Scientist: The target is the ferrous iron transporter FeoA-like domain-containing protein, or possibly one domain of it.

Target sequence: MSESIQLHLLQRGQHGTITKVNGTGALRRRFVEMGIVKGETILLERHAPLGDPMAYFIKGYHLALRKEEAAQIEVVLG

Starting antibody Fv: VH: QVQLKQSDAELVKPGASVKISCKASGYNFTIYGMHWVKQKPEQGLDWIGYIIPMDDWTKYNEKFKDKVTLTADKSSSTASMHLNSLTSEDSAVYFCKRVGVGEFYWGQGTTLTVSS VL: DILMTQSHKFMSTSVGDRVSITCKASQDVKNNVAWYQQKPGRSPKVLIYSASSRYTGVPDRFTGSGSGTDFTLTISNVQSEDLTDYFCQQDHSPQSTFGVGTKLELK

Predicted complex (target, then binder):
């Protein structure tokens, strides 16, 4: 069974299934509004040239997250 | 309210270039991808590409890669599509759109007519 | 690219009827399909997303079904304003694609 990892540790082109969404307050509310919830599949498309932000694809749309934001999300590969 | 307001219809000559703009309001422009779609009369929709304004990351449909350049201006919340070397095949209605979970927002469309 | 095929460009129906519009994907797209309605001169309007979720404000007579490769938009009790164009779209991959559309006409 795959271990969960933080979302920002995905490699380009990898999918992860969200297992846990950490964070509190406004950040957590923002994640819910963006559809970042347990059970959803998320793809890392690329890092910015400086490694931050990261571009993800989830539920049919693209969004950028900062490294510290992505670190609050745990996924298992696949 | 999320709104995407596109620039006015354009009538241009073959060989020219044109810029079609899409001004966004009502959401955080920088973190969501802005997509562009082409629709020729009596034909289906062709996805052109997207841009993520935060860092100007772009992805293009290969068939439009040499025709289209996408840009974004964060200060004015405006995404733009530049089309070069226009031919009659570029005559179409062009839409910008932004998608989120359960959210589907389209601009009103910009008609481009390329005529001799 | 993932090809989305709508087998009928035109379909004839009558007000009050039930009609089903189909869309086939060339590979498994899970439930990542949306259905749009488009009236002449207007932008597309989403009816269904995630294969079966009705968008806010869309009447109950519109239902979506299917998963994997076969998808259906069903319109119950067709109204005169429903006699227009319908497109499917896959958003499974970042390079999204659309069906060519089905025009619903009065019989």

Colleague: All the structures and binding effects we discuss come from computation rather than measurement.

Scientist: With each chain numbered sequentially, the first trial is VH Gly33Leu, in CDR-H1. What happens?

Colleague: It is predicted to impair binding. In the starting design, the backbone of VH Gly33 hydrogen-bonds to the backbone of target His62, which lies in a strand. With leucine, the model finds no reliable way to place the antibody, so there are no new contacts to read. Backbone pairing brings two chains very close, and I infer that a side chain this large has no room. The starting design remains the reference, the best so far, on which each trial builds.

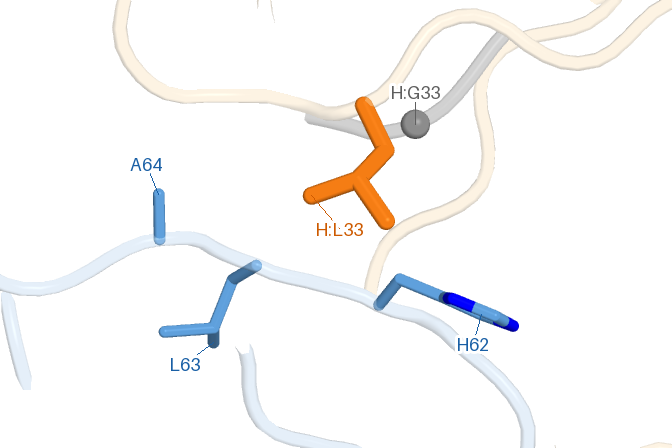
VH Gly33Leu with target His62, Leu63 and Ala64, showing the old side chain in gray, the new one in orange and the target's residues in blue. Only one of the repeated predictions is pictured each time, with dashes for its possible hydrogen bonds; the discussion ignores those that don't recur across predictions.

Scientist: What about VH Asp55Tyr in CDR-H2 together with VH Val101His in CDR-H3?

Colleague: That pair is expected to enhance affinity greatly. VH Asp55 forms a salt bridge with target Arg46 and rests against Pro53. Tyrosine gives up the salt bridge but lies across Ala48, Pro49 and Pro53, a nonpolar stretch of target loop that should suit an aromatic ring. VH Val101 contacts target Gly35, Lys59 and Tyr61, while histidine keeps Gly35 and Tyr61 and reaches Met34 at the end of a helix. The backbone hydrogen bond from VH Gly33 to target His62 disappears. Since the mutations arrive together, I can't divide the credit, and both go into the new reference.

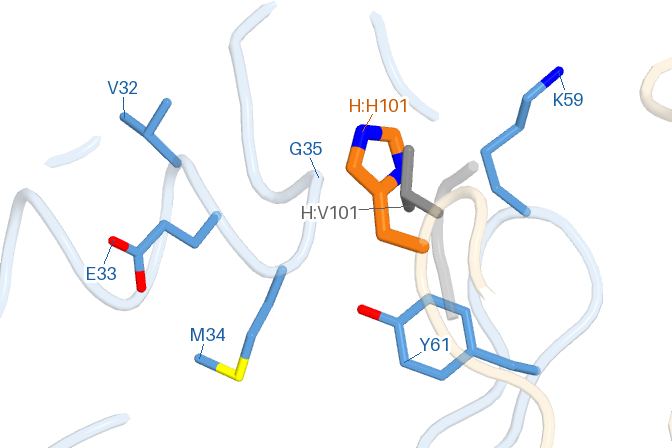
VH Val101His with target Val32, Glu33, Met34, Gly35, Lys59 and Tyr61.

Scientist: Staying at that CDR-H2 position, how does VH Tyr55Ala fare?

Colleague: The mutation is predicted to impair binding. Where tyrosine covers target Ala48, Pro49 and Pro53, alanine only grazes Pro53. VH Gly33 regains its backbone hydrogen bond to target His62, but that evidently doesn't compensate. This suggests the ring's coverage of the proline-rich loop is useful in itself, so the reference keeps tyrosine.

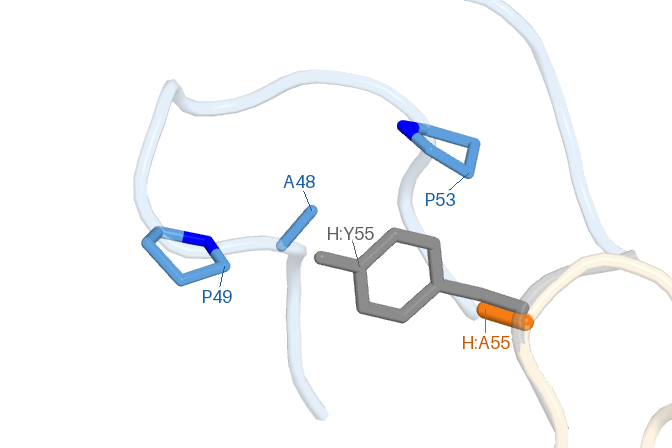
VH Tyr55Ala with target Ala48, Pro49 and Pro53.

Scientist: In the light chain, what does VL Ser50Val do in CDR-L2?

Colleague: Affinity is expected to stay about the same. The serine only brushes target Lys59, and valine makes no consistent contact with the target. There seems to be little to lose at this edge of the interface, and the reference stands.

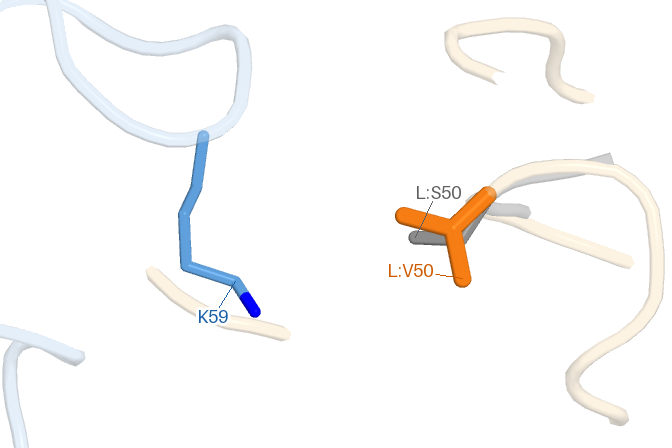
VL Ser50Val with target Lys59.

Scientist: And with a longer side chain there, VL Ser50Leu?

Colleague: Predicted binding is again essentially unchanged. Leucine skims target Lys59 much as serine does. A nonpolar group can lie along the carbon chain of a lysine, but neither substitution achieves any real packing here. Serine stays.

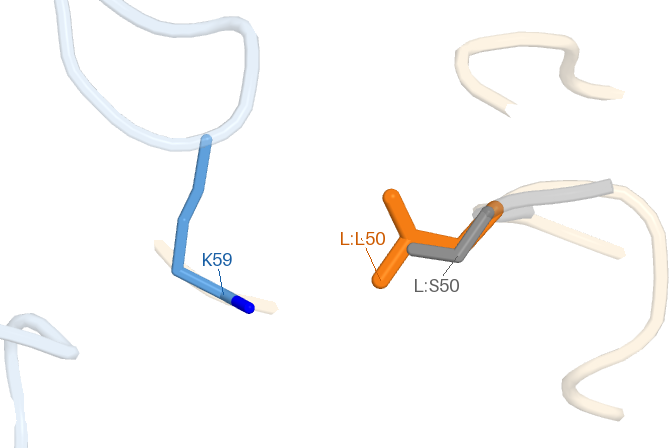
VL Ser50Leu with target Lys59.

Scientist: The next trial combines VH Ile31Asn in CDR-H1 with VH Trp57Leu in CDR-H2. What comes of it?

Colleague: Together they are predicted to impair binding severely. In the reference, VH Ile31 sits against target Leu63 and makes a backbone hydrogen bond with Ala64. VH Trp57 spreads over target Arg46, His47, Ala48, Pro53, Met54 and Ala55. The variant has no trustworthy bound arrangement, so I can only reason from those old contacts. Leucine probably can't cover what the broad indole ring does, and polar asparagine is a poorer partner for target Leu63. Either or both could be responsible, and neither is kept.

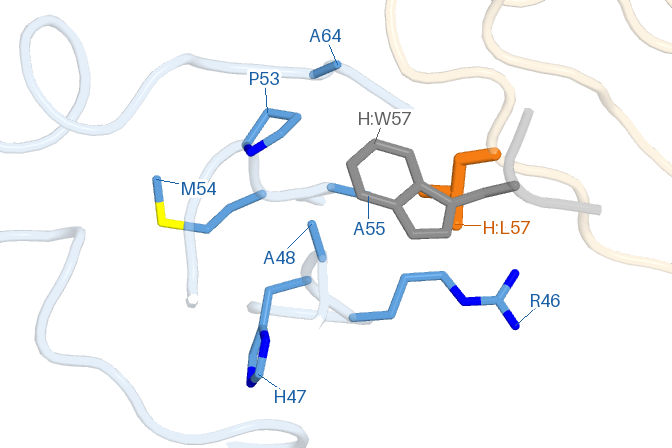
VH Trp57Leu, with the variant laid onto the earlier design's pose, beside target Arg46, His47, Ala48, Pro53, Met54, Ala55 and Ala64.

Scientist: How about VH Thr58Ile, also in CDR-H2?

Colleague: It is expected to leave affinity much as it is. VH Thr58 hydrogen-bonds to target Arg46 through its own backbone, and isoleucine makes the same bond. A main-chain contact can survive a change of side chain, which likely explains the tolerance. The reference retains threonine.

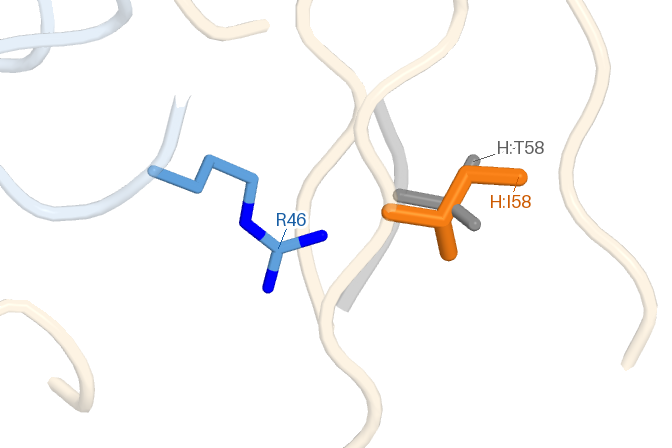
VH Thr58Ile with target Arg46.

Scientist: What is the outcome for VH Gly102Thr in CDR-H3?

Colleague: This one is predicted to improve binding. Neither glycine nor threonine has a lasting contact with the target, so the contacts don't explain the gain. Threonine allows fewer backbone conformations than glycine and might steady the loop that carries VH His101, but that is conjecture. VH Thr102 joins the reference.

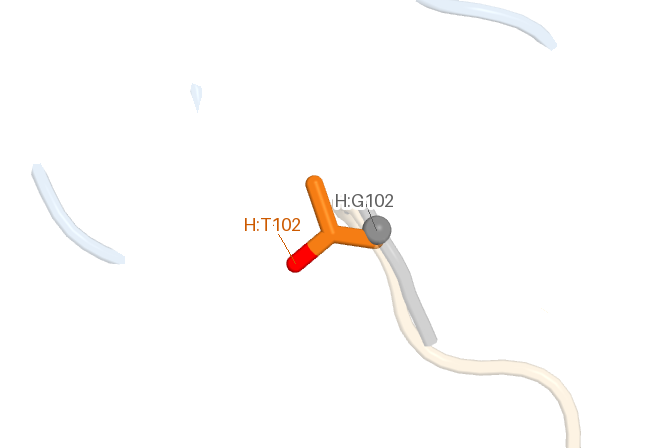
VH Gly102Thr, with no target residue close enough to be drawn.

Scientist: Then comes VH Gly33Pro along with VH Tyr55Leu. How does that go?

Colleague: The combination is expected to reduce affinity sharply. In the reference, VH Gly33 lightly touches target His62, and VH Tyr55 covers Ala48, Pro49 and Pro53. The variant can't be placed on the target with any certainty. Proline constrains the backbone and lacks an amide hydrogen, which may be awkward so close to the target's strand, while leucine removes the flat ring from the target's loop. This trial can't separate those effects, and both mutations are dropped.

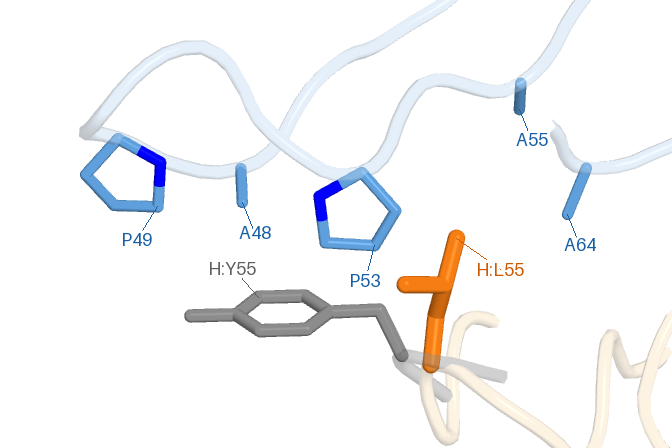
VH Tyr55Leu with target Ala48, Pro49, Pro53, Ala55 and Ala64.

Scientist: What does VH Gly100Asn do in CDR-H3?

Colleague: On its own, it is predicted to impair binding greatly. Asparagine packs against target Tyr61, which the glycine hardly reaches, and VH Gly33 recovers its backbone hydrogen bond to target His62. However, VH Val99 loses its contact with Tyr61, and VH His101 loses its contact with target Glu33. I infer that the added side chain, or the loss of glycine's backbone freedom, pushes the neighbors out of position. A new contact at the mutated site can cost more elsewhere in the loop. Glycine stays.

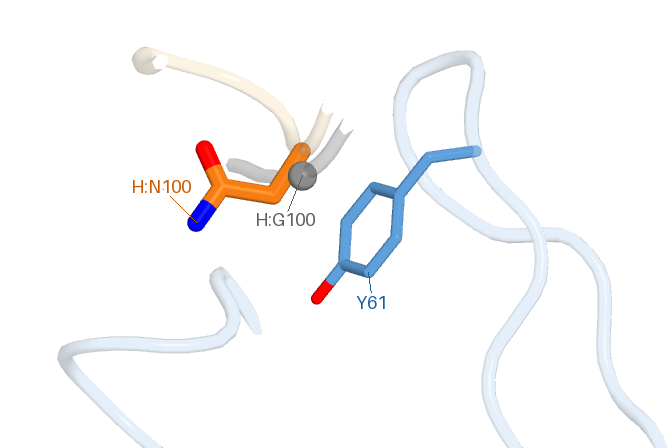
VH Gly100Asn with target Tyr61.

Scientist: Back in CDR-H1, what about VH Gly33Ala?

Colleague: Alanine is expected to enhance affinity. Glycine makes only glancing contact with target His62, whereas alanine packs against it. The likely picture is a small gap that a methyl group fills and leucine overfills. That also fits the variant with proline, although its second mutation clouds the comparison. VH Ala33 is carried into the reference.

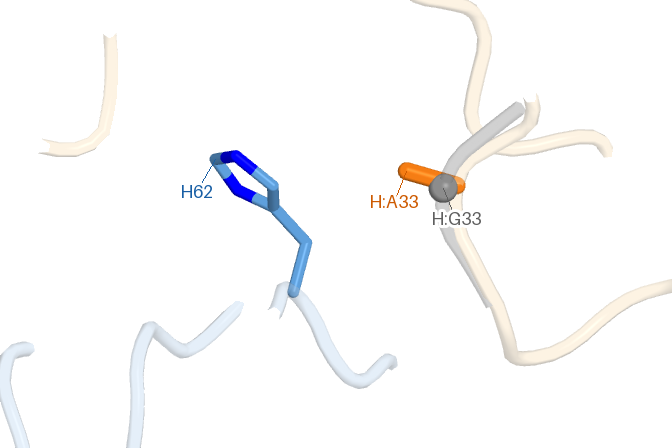
VH Gly33Ala with target His62.

Scientist: And VH Tyr32Arg with VH His35Asp, on either side of it?

Colleague: A large loss of affinity is expected. In the reference, VH Tyr32 lies against target Tyr61 and Leu63, and VH His35 just reaches target His62. The model gives no dependable complex for the variant. Arginine puts a charge against an aromatic and nonpolar patch, and aspartate introduces another at a position that usually faces inward between VH and VL. Either could be costly, so I can't single one out. The reference is unchanged.

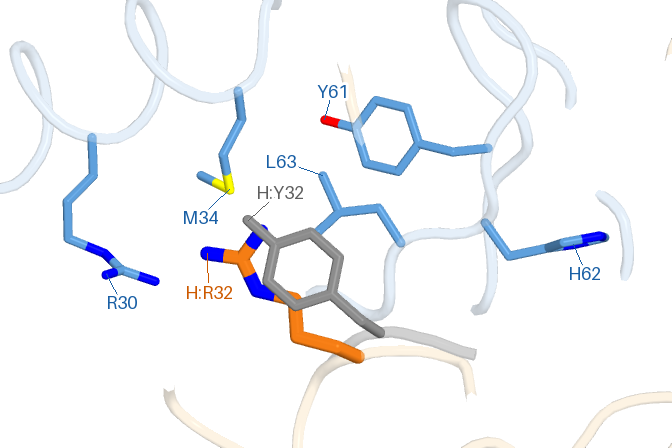
VH Tyr32Arg, with the variant laid onto the earlier design's pose, beside target Arg30, Met34, Tyr61, His62 and Leu63.

Scientist: What happens with VH Val99Ile in CDR-H3 plus VL Ser93Leu in CDR-L3?

Colleague: They are predicted to make no real difference to binding. Isoleucine at VH 99 rests on target Tyr61 as valine does, a conservative swap between branched nonpolar side chains. At VL 93, serine and leucine both merely graze target Phe57. Neither is carried forward.

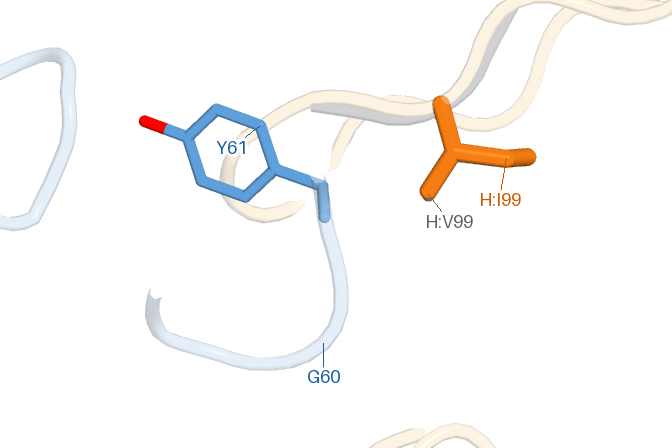
VH Val99Ile with target Gly60 and Tyr61.

Scientist: And VL Ser93Leu by itself?

Colleague: Expected affinity holds about level. Leucine could be a good partner for a phenylalanine, but its contact with target Phe57 is as marginal as serine's. This also suggests that the previous pair hides no sizeable gain and loss cancelling each other. The reference keeps serine.

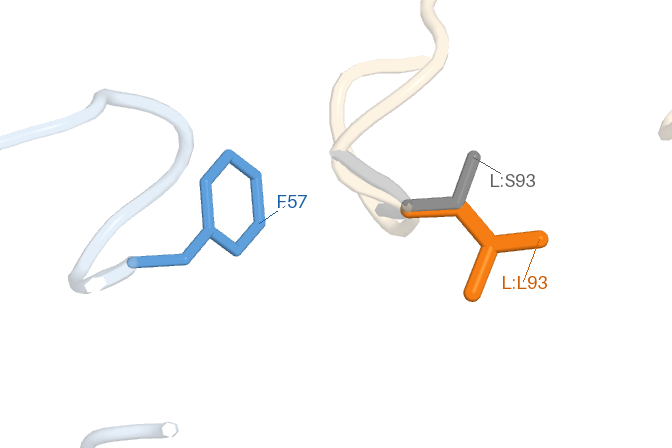
VL Ser93Leu with target Phe57.

Scientist: How does its neighbor, VL His92Tyr, turn out?

Colleague: No appreciable change in binding is predicted. Histidine and tyrosine are both at the very limit of contact with target Phe57, so the larger ring apparently finds nothing more to lie against. Histidine remains.

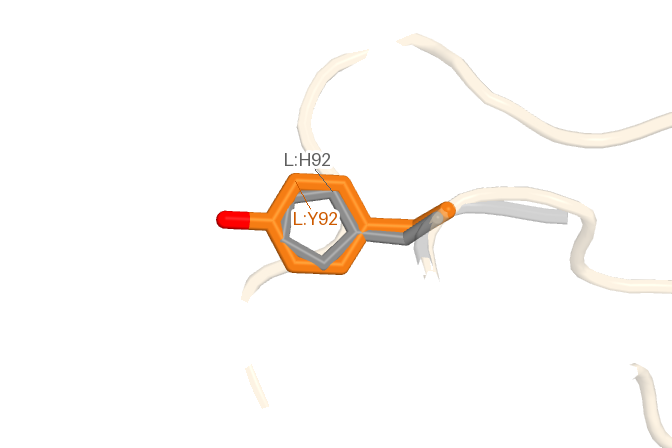
VL His92Tyr, with no target residue close enough to be drawn.

Scientist: Which design is best overall?

Colleague: It is the reference carrying VH Gly33Ala, Asp55Tyr, Val101His and Gly102Thr, with VL unchanged. It is predicted to bind far better than the starting design, and its interface is modelled with confidence.

Final design: VH: QVQLKQSDAELVKPGASVKISCKASGYNFTIYAMHWVKQKPEQGLDWIGYIIPMYDWTKYNEKFKDKVTLTADKSSSTASMHLNSLTSEDSAVYFCKRVGHTEFYWGQGTTLTVSS VL: DILMTQSHKFMSTSVGDRVSITCKASQDVKNNVAWYQQKPGRSPKVLIYSASSRYTGVPDRFTGSGSGTDFTLTISNVQSEDLTDYFCQQDHSPQSTFGVGTKLELK

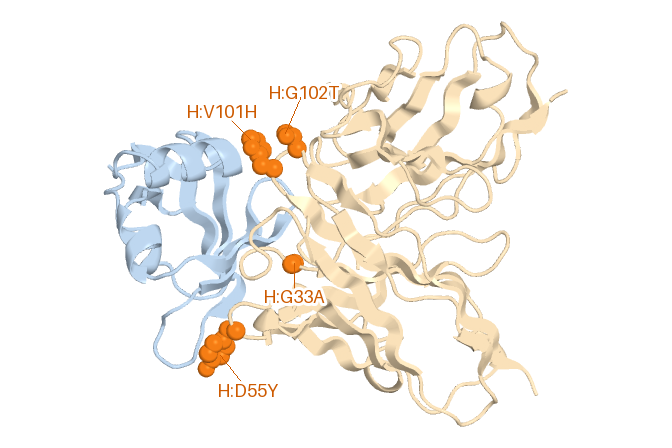
The whole final complex, with the target in pale blue, the binder in pale orange and the side chains that differ from the start as orange spheres.

Scientist: So what does this target want from a binder?

Colleague: The predictions favor a close fit along the target strand from Tyr61 to Ala64. VH Ile31 pairs with the backbone of Ala64 and packs against Leu63, aromatic VH Tyr32 covers Tyr61 and Leu63, and a branched nonpolar residue at VH 99 meets Tyr61. Target His62 is surrounded by VH Tyr50, VH Ile52, VL Pro94 and VH 33, where alanine does best among the residues tried.

They also favor broad aromatic side chains at VH 55 and 57 over the target region from Arg46 to Ala55, with VH Met54 beside Pro53 and Ala64. In the final model, VH His101 packs against target Met34, Gly35, Lys59 and Tyr61 and hydrogen-bonds to the backbone of Glu33 and Gly35, though its contribution is never isolated. It is best flanked by glycine at VH 100 and, for reasons the contacts don't reveal, threonine at VH 102. VH Tyr50 also hydrogen-bonds to target Glu45, and VL Asp91 rests on target Gly60, but neither is varied here.

The predictions argue against bulk at VH 33, a tiny side chain at VH 55 and asparagine at VH 100. On the less specific evidence of paired mutations, they also warn against proline at VH 33, polar or charged replacements at VH 31, 32 and 35, and leucine in place of the rings at VH 55 and 57. The substitutions tried at VH 58 and VL 50, 92 and 93 are tolerated, but offer no predicted gain.